# A minibinder against an archaeal-type peptidyl-tRNA hydrolase

The surface this binder covers is built from helices and their connecting loops, with aromatic and aliphatic side chains lying among charged ones. It belongs to the target, an archaeal-type peptidyl-tRNA hydrolase from Polyangiales.

Target sequence: MDASDGLDDAALWAAFTGKTLTHAQWTHRAHLRVAWLHLSRWSLDEAHLRMRAAIIRLNEVHGLEETPARGYFETLTRVWLVLVAAARRERACASSLAFLHAFPSLLDREAPLRFYTRERLMSAHARSVWVEPDRAPLPEP

Starting binder, 65 residues: GKEPAFPDDEFQVYVKDKDDDDGADAVAVSEKFTSEEEAQKAFDKIKAENPDDSLKFMLWNLNLW

A model of the two together, with the target as the first chain:
Amino acid sequence: MDASDGLDDAALWAAFTGKTLTHAQWTHRAHLRVAWLHLSRWSLDEAHLRMRAAIIRLNEVHGLEETPARGYFETLTRVWLVLVAAARRERACASSLAFLHAFPSLLDREAPLRFYTRERLMSAHARSVWVEPDRAPLPEP
Amino acid sequence: GKEPAFPDDEFQVYVKDKDDDDGADAVAVSEKFTSEEEAQKAFDKIKAENPDDSLKFMLWNLNLW
Repeated sequence: MDASDGLDDAALWAAFTGKTLTHAQWTHRAHLRVAWLHLSRWSLDEAHLRMRAAIIRLNEVHGLEETPARGYFETLTRVWLVLVAAARRERACASSLAFLHAFPSLLDREAPLRFYTRERLMSAHARSVWVEPDRAPLPEP
Repeated sequence: GKEPAFPDDEFQVYVKDKDDDDGADAVAVSEKFTSEEEAQKAFDKIKAENPDDSLKFMLWNLNLW
């Protein structure tokens, strides 16, 4: 049972924006749901800007120290937003949980590796700025 | 298949030849760790035990988000 599944969209949004979402609740499913919620309200670029700031602050609240292998990754975050946006364009959903049910492939945490080698995706450069995929083009958002 | 360490991060040490192209797969050379500190210790030990200038070692978080 995923720790975030008990939160409906309103509760998840309030916990995320209010920084009361616990580290245990900040799961892959929670990341995707929060991404979906942002994209339901804003363009891809604005959603990314807002999530960048919020993830960095939430990580600080959770006591996360940034390391080469841990923390906020710019390219990786954009990749996930593009994948969620593309899926949202394919099918409208009434809630973020319904969205995850409709697109179970997004639950594969290795989905970005379809488009990037791990070496590029996890590089210091890709962590700091957007870099283009090296395996296959990303879908249209 | 894939490691299901949800919601926990998992870390693993990888190696490749520096001269391999960017598309060449790196090879896992450690067990998986849920502690970055323990993974870093493994990385340092493996790198020290393999002082071959042609090798590139990476410590990767398997949780991609």

Every structure and binding effect here is computed, not measured. Each step mutates the best binder so far, called the parent. Mutated residues are always the binder's, and the partners they touch are the target's.

## Step 1: L64M

Binder Leu64, in the C-terminal loop, packs against target Leu76, Leu113, Leu121 and Met122, and its backbone hydrogen-bonds to Trp80. The model reports unaltered binding for L64M, so the parent stays. Methionine lies against Arg70, Gly71 and Phe73 instead, while binder Phe6 and Phe11 pick up contacts that may offset those lost.

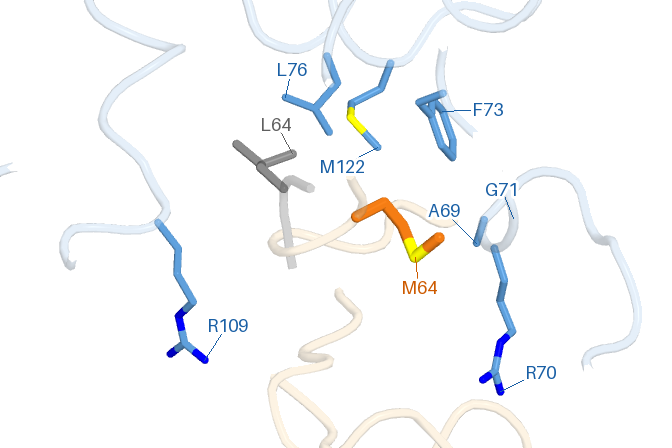
L64M near target Arg70, Gly71 and Phe73, with the old side chain gray, the new one orange and target residues blue. Here and below, any dashes link polar atoms that lie close in one sampled model; a bond that most other predictions lack is treated as absent in the text.

## Step 2: L64K

L64K puts a charge in place of the same leucine and its hydrophobic contacts. Carrying it, the binder is probably no different from the parent, which is retained. Lysine only grazes Gly71, Phe73 and Leu76, and binder Asp9 gains a salt bridge to Arg70. The leucine's packing appears replaceable.

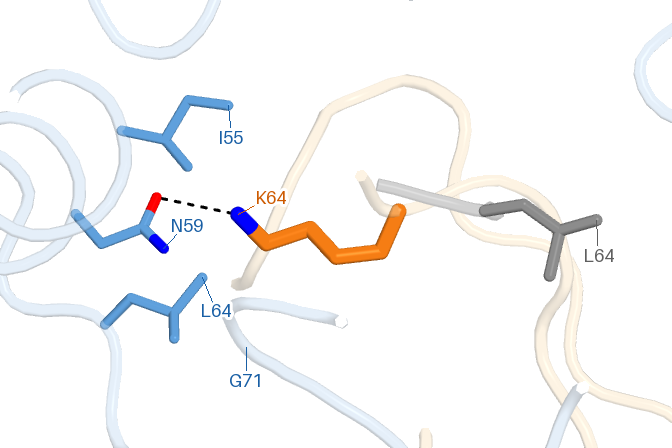
L64K near target Ile55, Asn59, Leu64 and Gly71, with the old binder laid onto the new pose.

## Step 3: L62A

Binder Leu62, in the same loop, only brushes target Arg118. L62A produces equivalent predicted binding and is not kept. Alanine sits at the margin of Arg109 and Arg118; there was presumably little packing to lose.

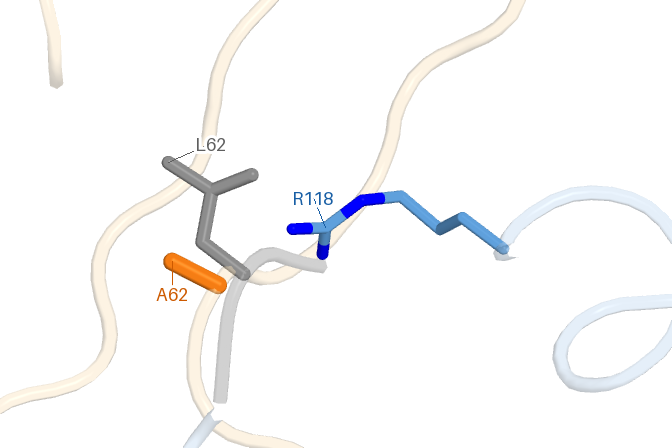
L62A beside target Arg118.

## Step 4: P4Q

Binder Pro4, in the N-terminal loop, has no stable partner on the target. With P4Q introduced, computed affinity is conserved and the parent stands. Glutamine just reaches His23, apparently too lightly to matter.

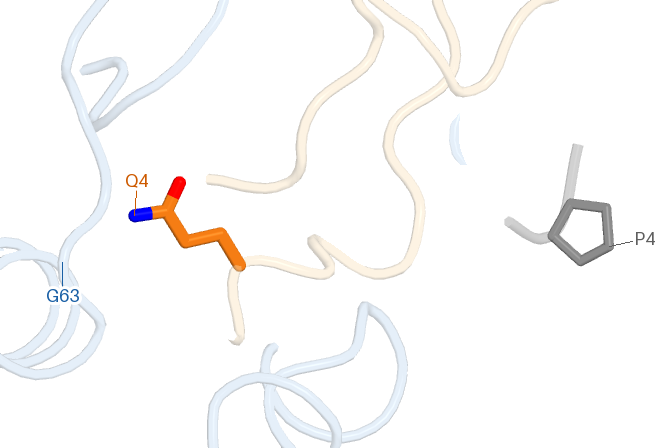
P4Q near target Gly63, with the old binder superposed on the new pose.

## Step 5: W60N

Binder Trp60, on the second strand, rests on target Arg118, Glu119 and Met122. Modelled binding is unaltered by W60N, and the tryptophan stays. Asparagine and binder Tyr14 both hydrogen-bond to Arg118 and pack against it, and binder Glu10 pairs with Arg109. These gains may balance the lost ring and the contacts binder Leu64 gives up with Trp80 and Leu113.

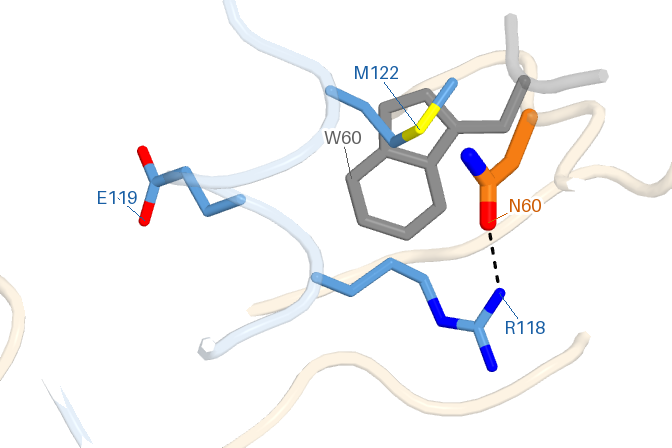
W60N with target Arg118, Glu119 and Met122.

## Step 6: P7A

Binder Pro7, in the N-terminal loop, lies against target Thr27. Carrying P7A, the binder is expected to match the parent, so nothing changes. Alanine skims His23 and Trp26, and the salt bridge from binder Asp9 to Arg70 appears again, perhaps compensating for the lost packing.

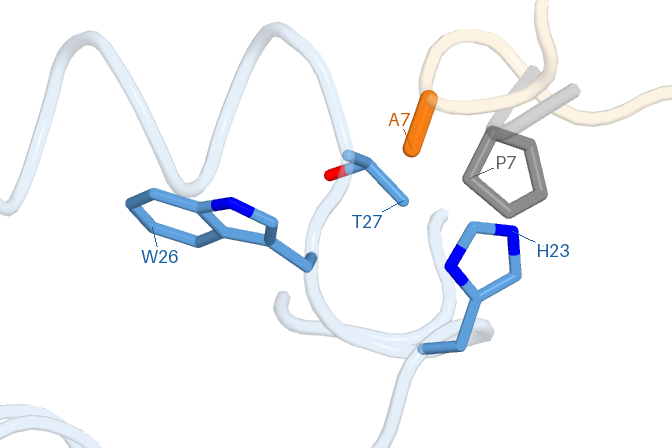
P7A near target His23, Trp26 and Thr27, with the old binder laid onto the new pose.

## Step 7: P4V

P4V places a branched hydrophobic side chain where binder Pro4 makes no lasting contact. It produces tighter predicted binding and becomes the parent. Valine packs on His23, and its backbone hydrogen-bonds to Arg70. The pose shifts: binder Phe6 settles against target His23 and Leu64, Asp9 pairs with Arg70, and the binder's own Leu64 leaves Trp80 and Leu113. Since glutamine brought no gain, valine's compact nonpolar shape probably matters more than simply removing proline.

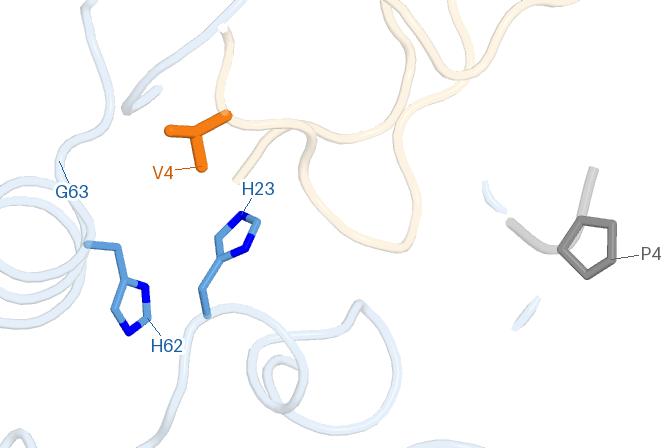
P4V near target His23, His62 and Gly63, with the old binder superposed on the new pose.

## Step 8: V4I+E36R

Binder Val4 contacts target His23 and Arg70, while Glu36, on the binder's helix, hydrogen-bonds to Thr67 and forms a salt bridge with Arg70. With V4I+E36R, computed affinity is compromised, and the pair is dropped. Isoleucine keeps valine's contacts, but Arg36 loses both of glutamate's and brings positive charge close to Arg70, which binder Phe11 no longer packs against. Repulsion is the likelier cause, though neither mutation is tested alone.

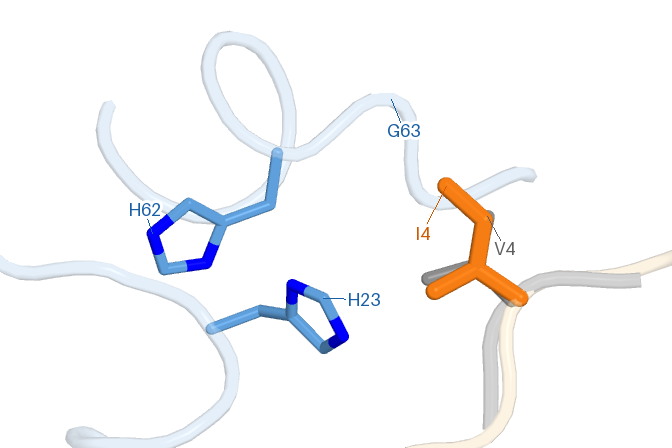
V4I with target His23, His62 and Gly63.

## Step 9: L64A

In the shifted pose, binder Leu64 touches target Arg70, Phe73 and Met122. The model reports improved binding for L64A, which is carried forward. Alanine keeps only Phe73. Elsewhere, binder Phe6 gains Trp26 and Glu10 pairs with Arg109, although Trp65 leaves Ala35 and binder Asp8 nears the like charge of target Asp2. A small residue may let the surrounding interface settle better, which methionine and lysine, tried on the earlier parent, would not offer.

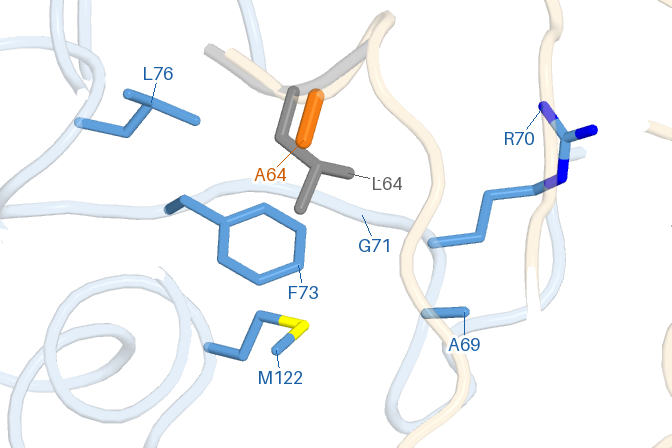
L64A among target Arg70, Phe73, Leu76 and Met122.

## Step 10: F11R

Binder Phe11, on the first strand, packs against target Ala69 and Arg70. Carrying F11R, the binder is probably much weaker, and the parent is kept. The model cannot place this variant reliably, so its contacts are unknown. Trading a flat nonpolar ring for a positive charge beside Arg70 is a plausible cause.

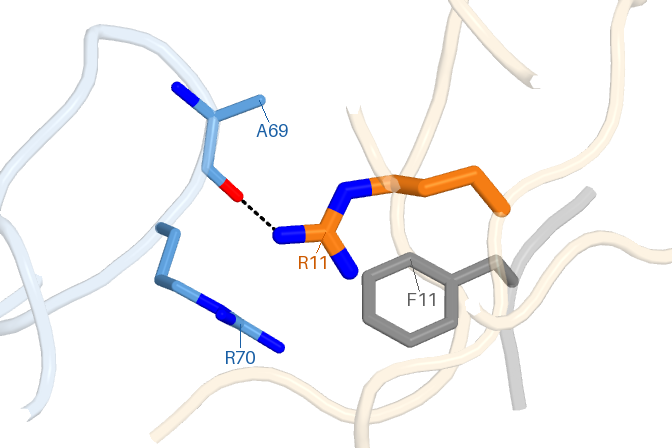
F11R with target Ala69 and Arg70.

## Step 11: D8R

Binder Asp8, in the N-terminal loop, packs on target Thr27 and hydrogen-bonds to the His28 backbone, while its own backbone bonds to Arg109; it also lies near Asp2. D8R produces far looser predicted binding and is discarded. No dependable pose emerges. Arginine might have relieved the repulsion from Asp2, but it probably cannot replace a short hydrogen-bond acceptor, especially near Arg109.

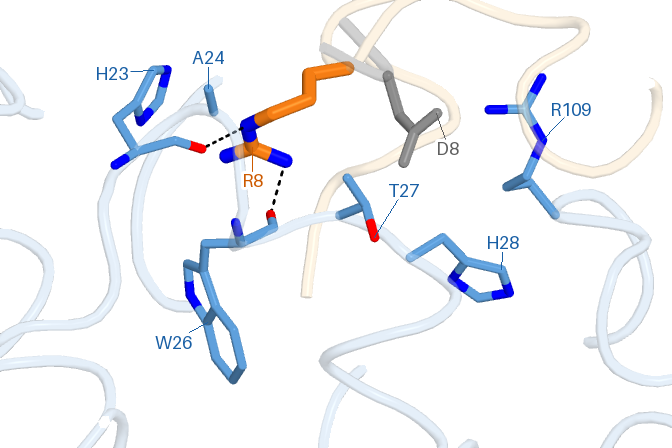
D8R near target Thr27, His28 and Arg109.

## Step 12: F6Y

Binder Phe6, in the same loop, sits against target His23, Trp26, His62 and Leu64. With F6Y introduced, computed affinity improves, giving a new parent. Tyrosine loses target Leu64 but keeps the aromatic neighbors and adds a hydrogen bond to His62. The hydroxyl probably earns the gain by finding a polar partner while the ring stays packed.

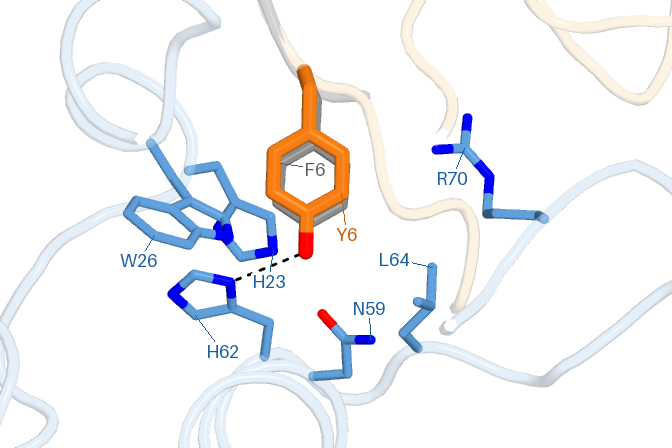
F6Y among target His23, Trp26, His62 and Leu64.

## Step 13: Y14Q

Binder Tyr14, on the first strand, both packs against and hydrogen-bonds to target Arg118. The model reports severely impaired binding for Y14Q, so tyrosine stays. The variant's position on the target is uncertain. Glutamine can form hydrogen bonds, but it likely lacks the reach and aromatic face that suit this arginine.

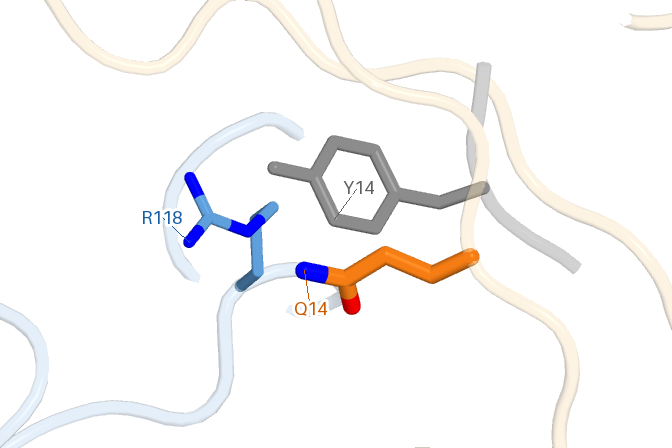
Y14Q beside target Arg118.

## Step 14: A5S+A24V

Both are loop positions: binder Ala5 grazes target His23, and binder Ala24 has no regular partner. Carrying A5S+A24V, the binder is probably stronger, and both mutations are kept. Serine only brushes His23 and Arg70, and valine Thr117. The firmer additions are elsewhere: the binder's Gly23 backbone bonds to Arg135, Met58 packs on Arg118, and Trp60 reaches Leu121. The benefit looks indirect and cannot be assigned to either mutation.

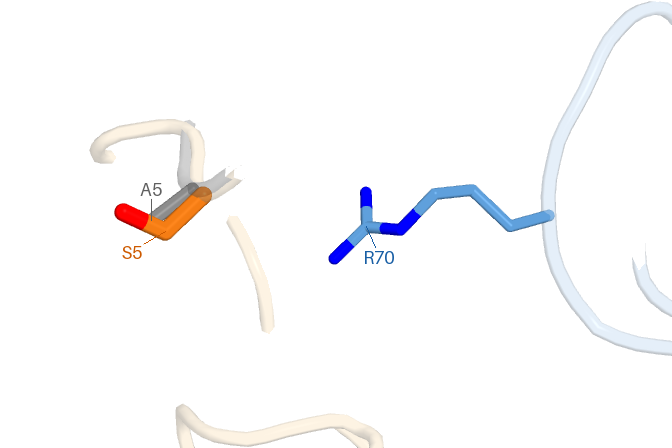
A5S near target Arg70.

## Step 15: S5N

Binder Ser5 lies at the fringe of target His23 and Arg70. S5N produces equivalent predicted binding, and serine remains. Asparagine makes the same glancing contacts, so its amide seems to find nothing useful.

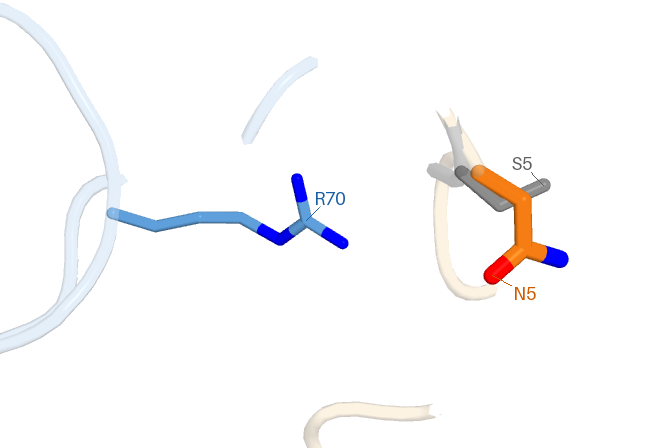
S5N near target Arg70.

## Step 16: S5T

S5T adds a methyl group to that serine, which skirts target His23 and Arg70. Computed affinity is conserved and the parent stands. Threonine is just as peripheral. Binder Asn61 loses its packing and hydrogen bond with Ala69, and the contacts do not explain why this costs so little.

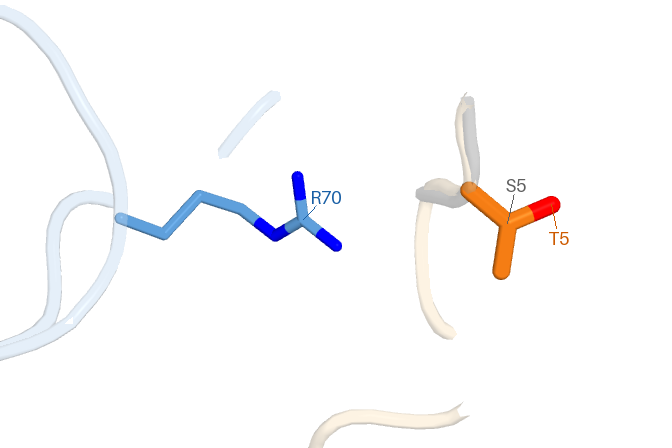
S5T near target Arg70.

## Step 17: K16R+A64P

Binder Lys16, on the first strand, packs on target Glu119 and forms a salt bridge with it; binder Ala64 touches Phe73. The model reports greatly impaired binding for K16R+A64P, and neither is kept. Arginine retains the salt bridge without the packing, and proline adds Leu76 and Met122. Despite other new contacts, including binder Glu3 with Arg70, the hydrogen bonds from Tyr14 to Arg118 and from Gly23 to Arg135 vanish. A stiffened loop or the bulkier arginine could be responsible; this step cannot separate them.

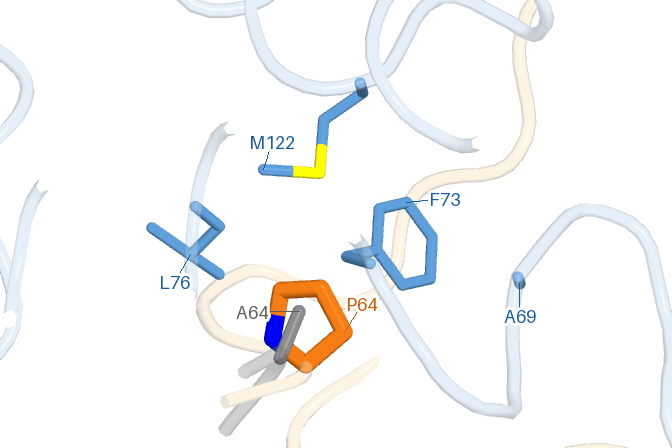
A64P among target Ala69, Phe73, Leu76 and Met122.

## Step 18: V24I

Binder Val24 makes only faint contact with target Thr117. Carrying V24I, the binder is expected to be no different, so valine stays. Isoleucine touches Thr117 just as lightly, suggesting its extra carbon has nothing to pack against.

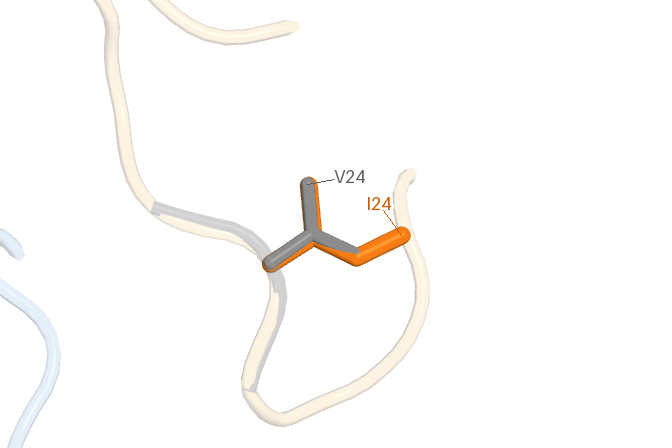
V24I, with no target residue close enough to be drawn.

## What this target wants from a binder

The best design comes from step 14 and carries P4V+A5S+F6Y+A24V+L64A. It is predicted to bind far better than the starting binder, with a confidently modelled interface.

Final binder: GKEVSYPDDEFQVYVKDKDDDDGVDAVAVSEKFTSEEEAQKAFDKIKAENPDDSLKFMLWNLNAW

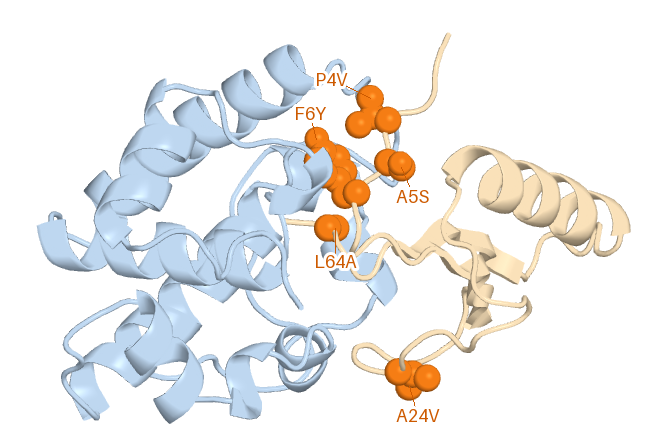
The final complex, with the target pale blue, the binder pale orange and side chains that differ from the start as orange spheres.

The predictions favor a closely fitted N-terminal loop on the binder. Position 4 suits a branched hydrophobe, which ends up against target Gly63 and Leu64. Position 6 suits tyrosine, packed among target His23, Trp26 and His62, and position 8 a short hydrogen-bond acceptor at the target's His28 backbone.

They also favor meeting the target's arginines with aromatic rings and acids: binder Phe11, Asp9 and Glu36 at Arg70, and Tyr14 and Asp25 at Arg118. Binder Lys16 and Lys56 pair with target Glu119. At the binder's C-terminus, alanine is favored at 64, beside a Trp65 that packs on target His28, His31, Leu32 and Trp80 but is never itself tested.

Binder positions 5, 7, 24, 60 and 62 tolerate the substitutions tried, some only on early parents. The predictions argue against arginine at 8 or 11 and against losing the ring at 14. Arginine at 36 and proline at 64 are also suspect, though each is seen only alongside another mutation.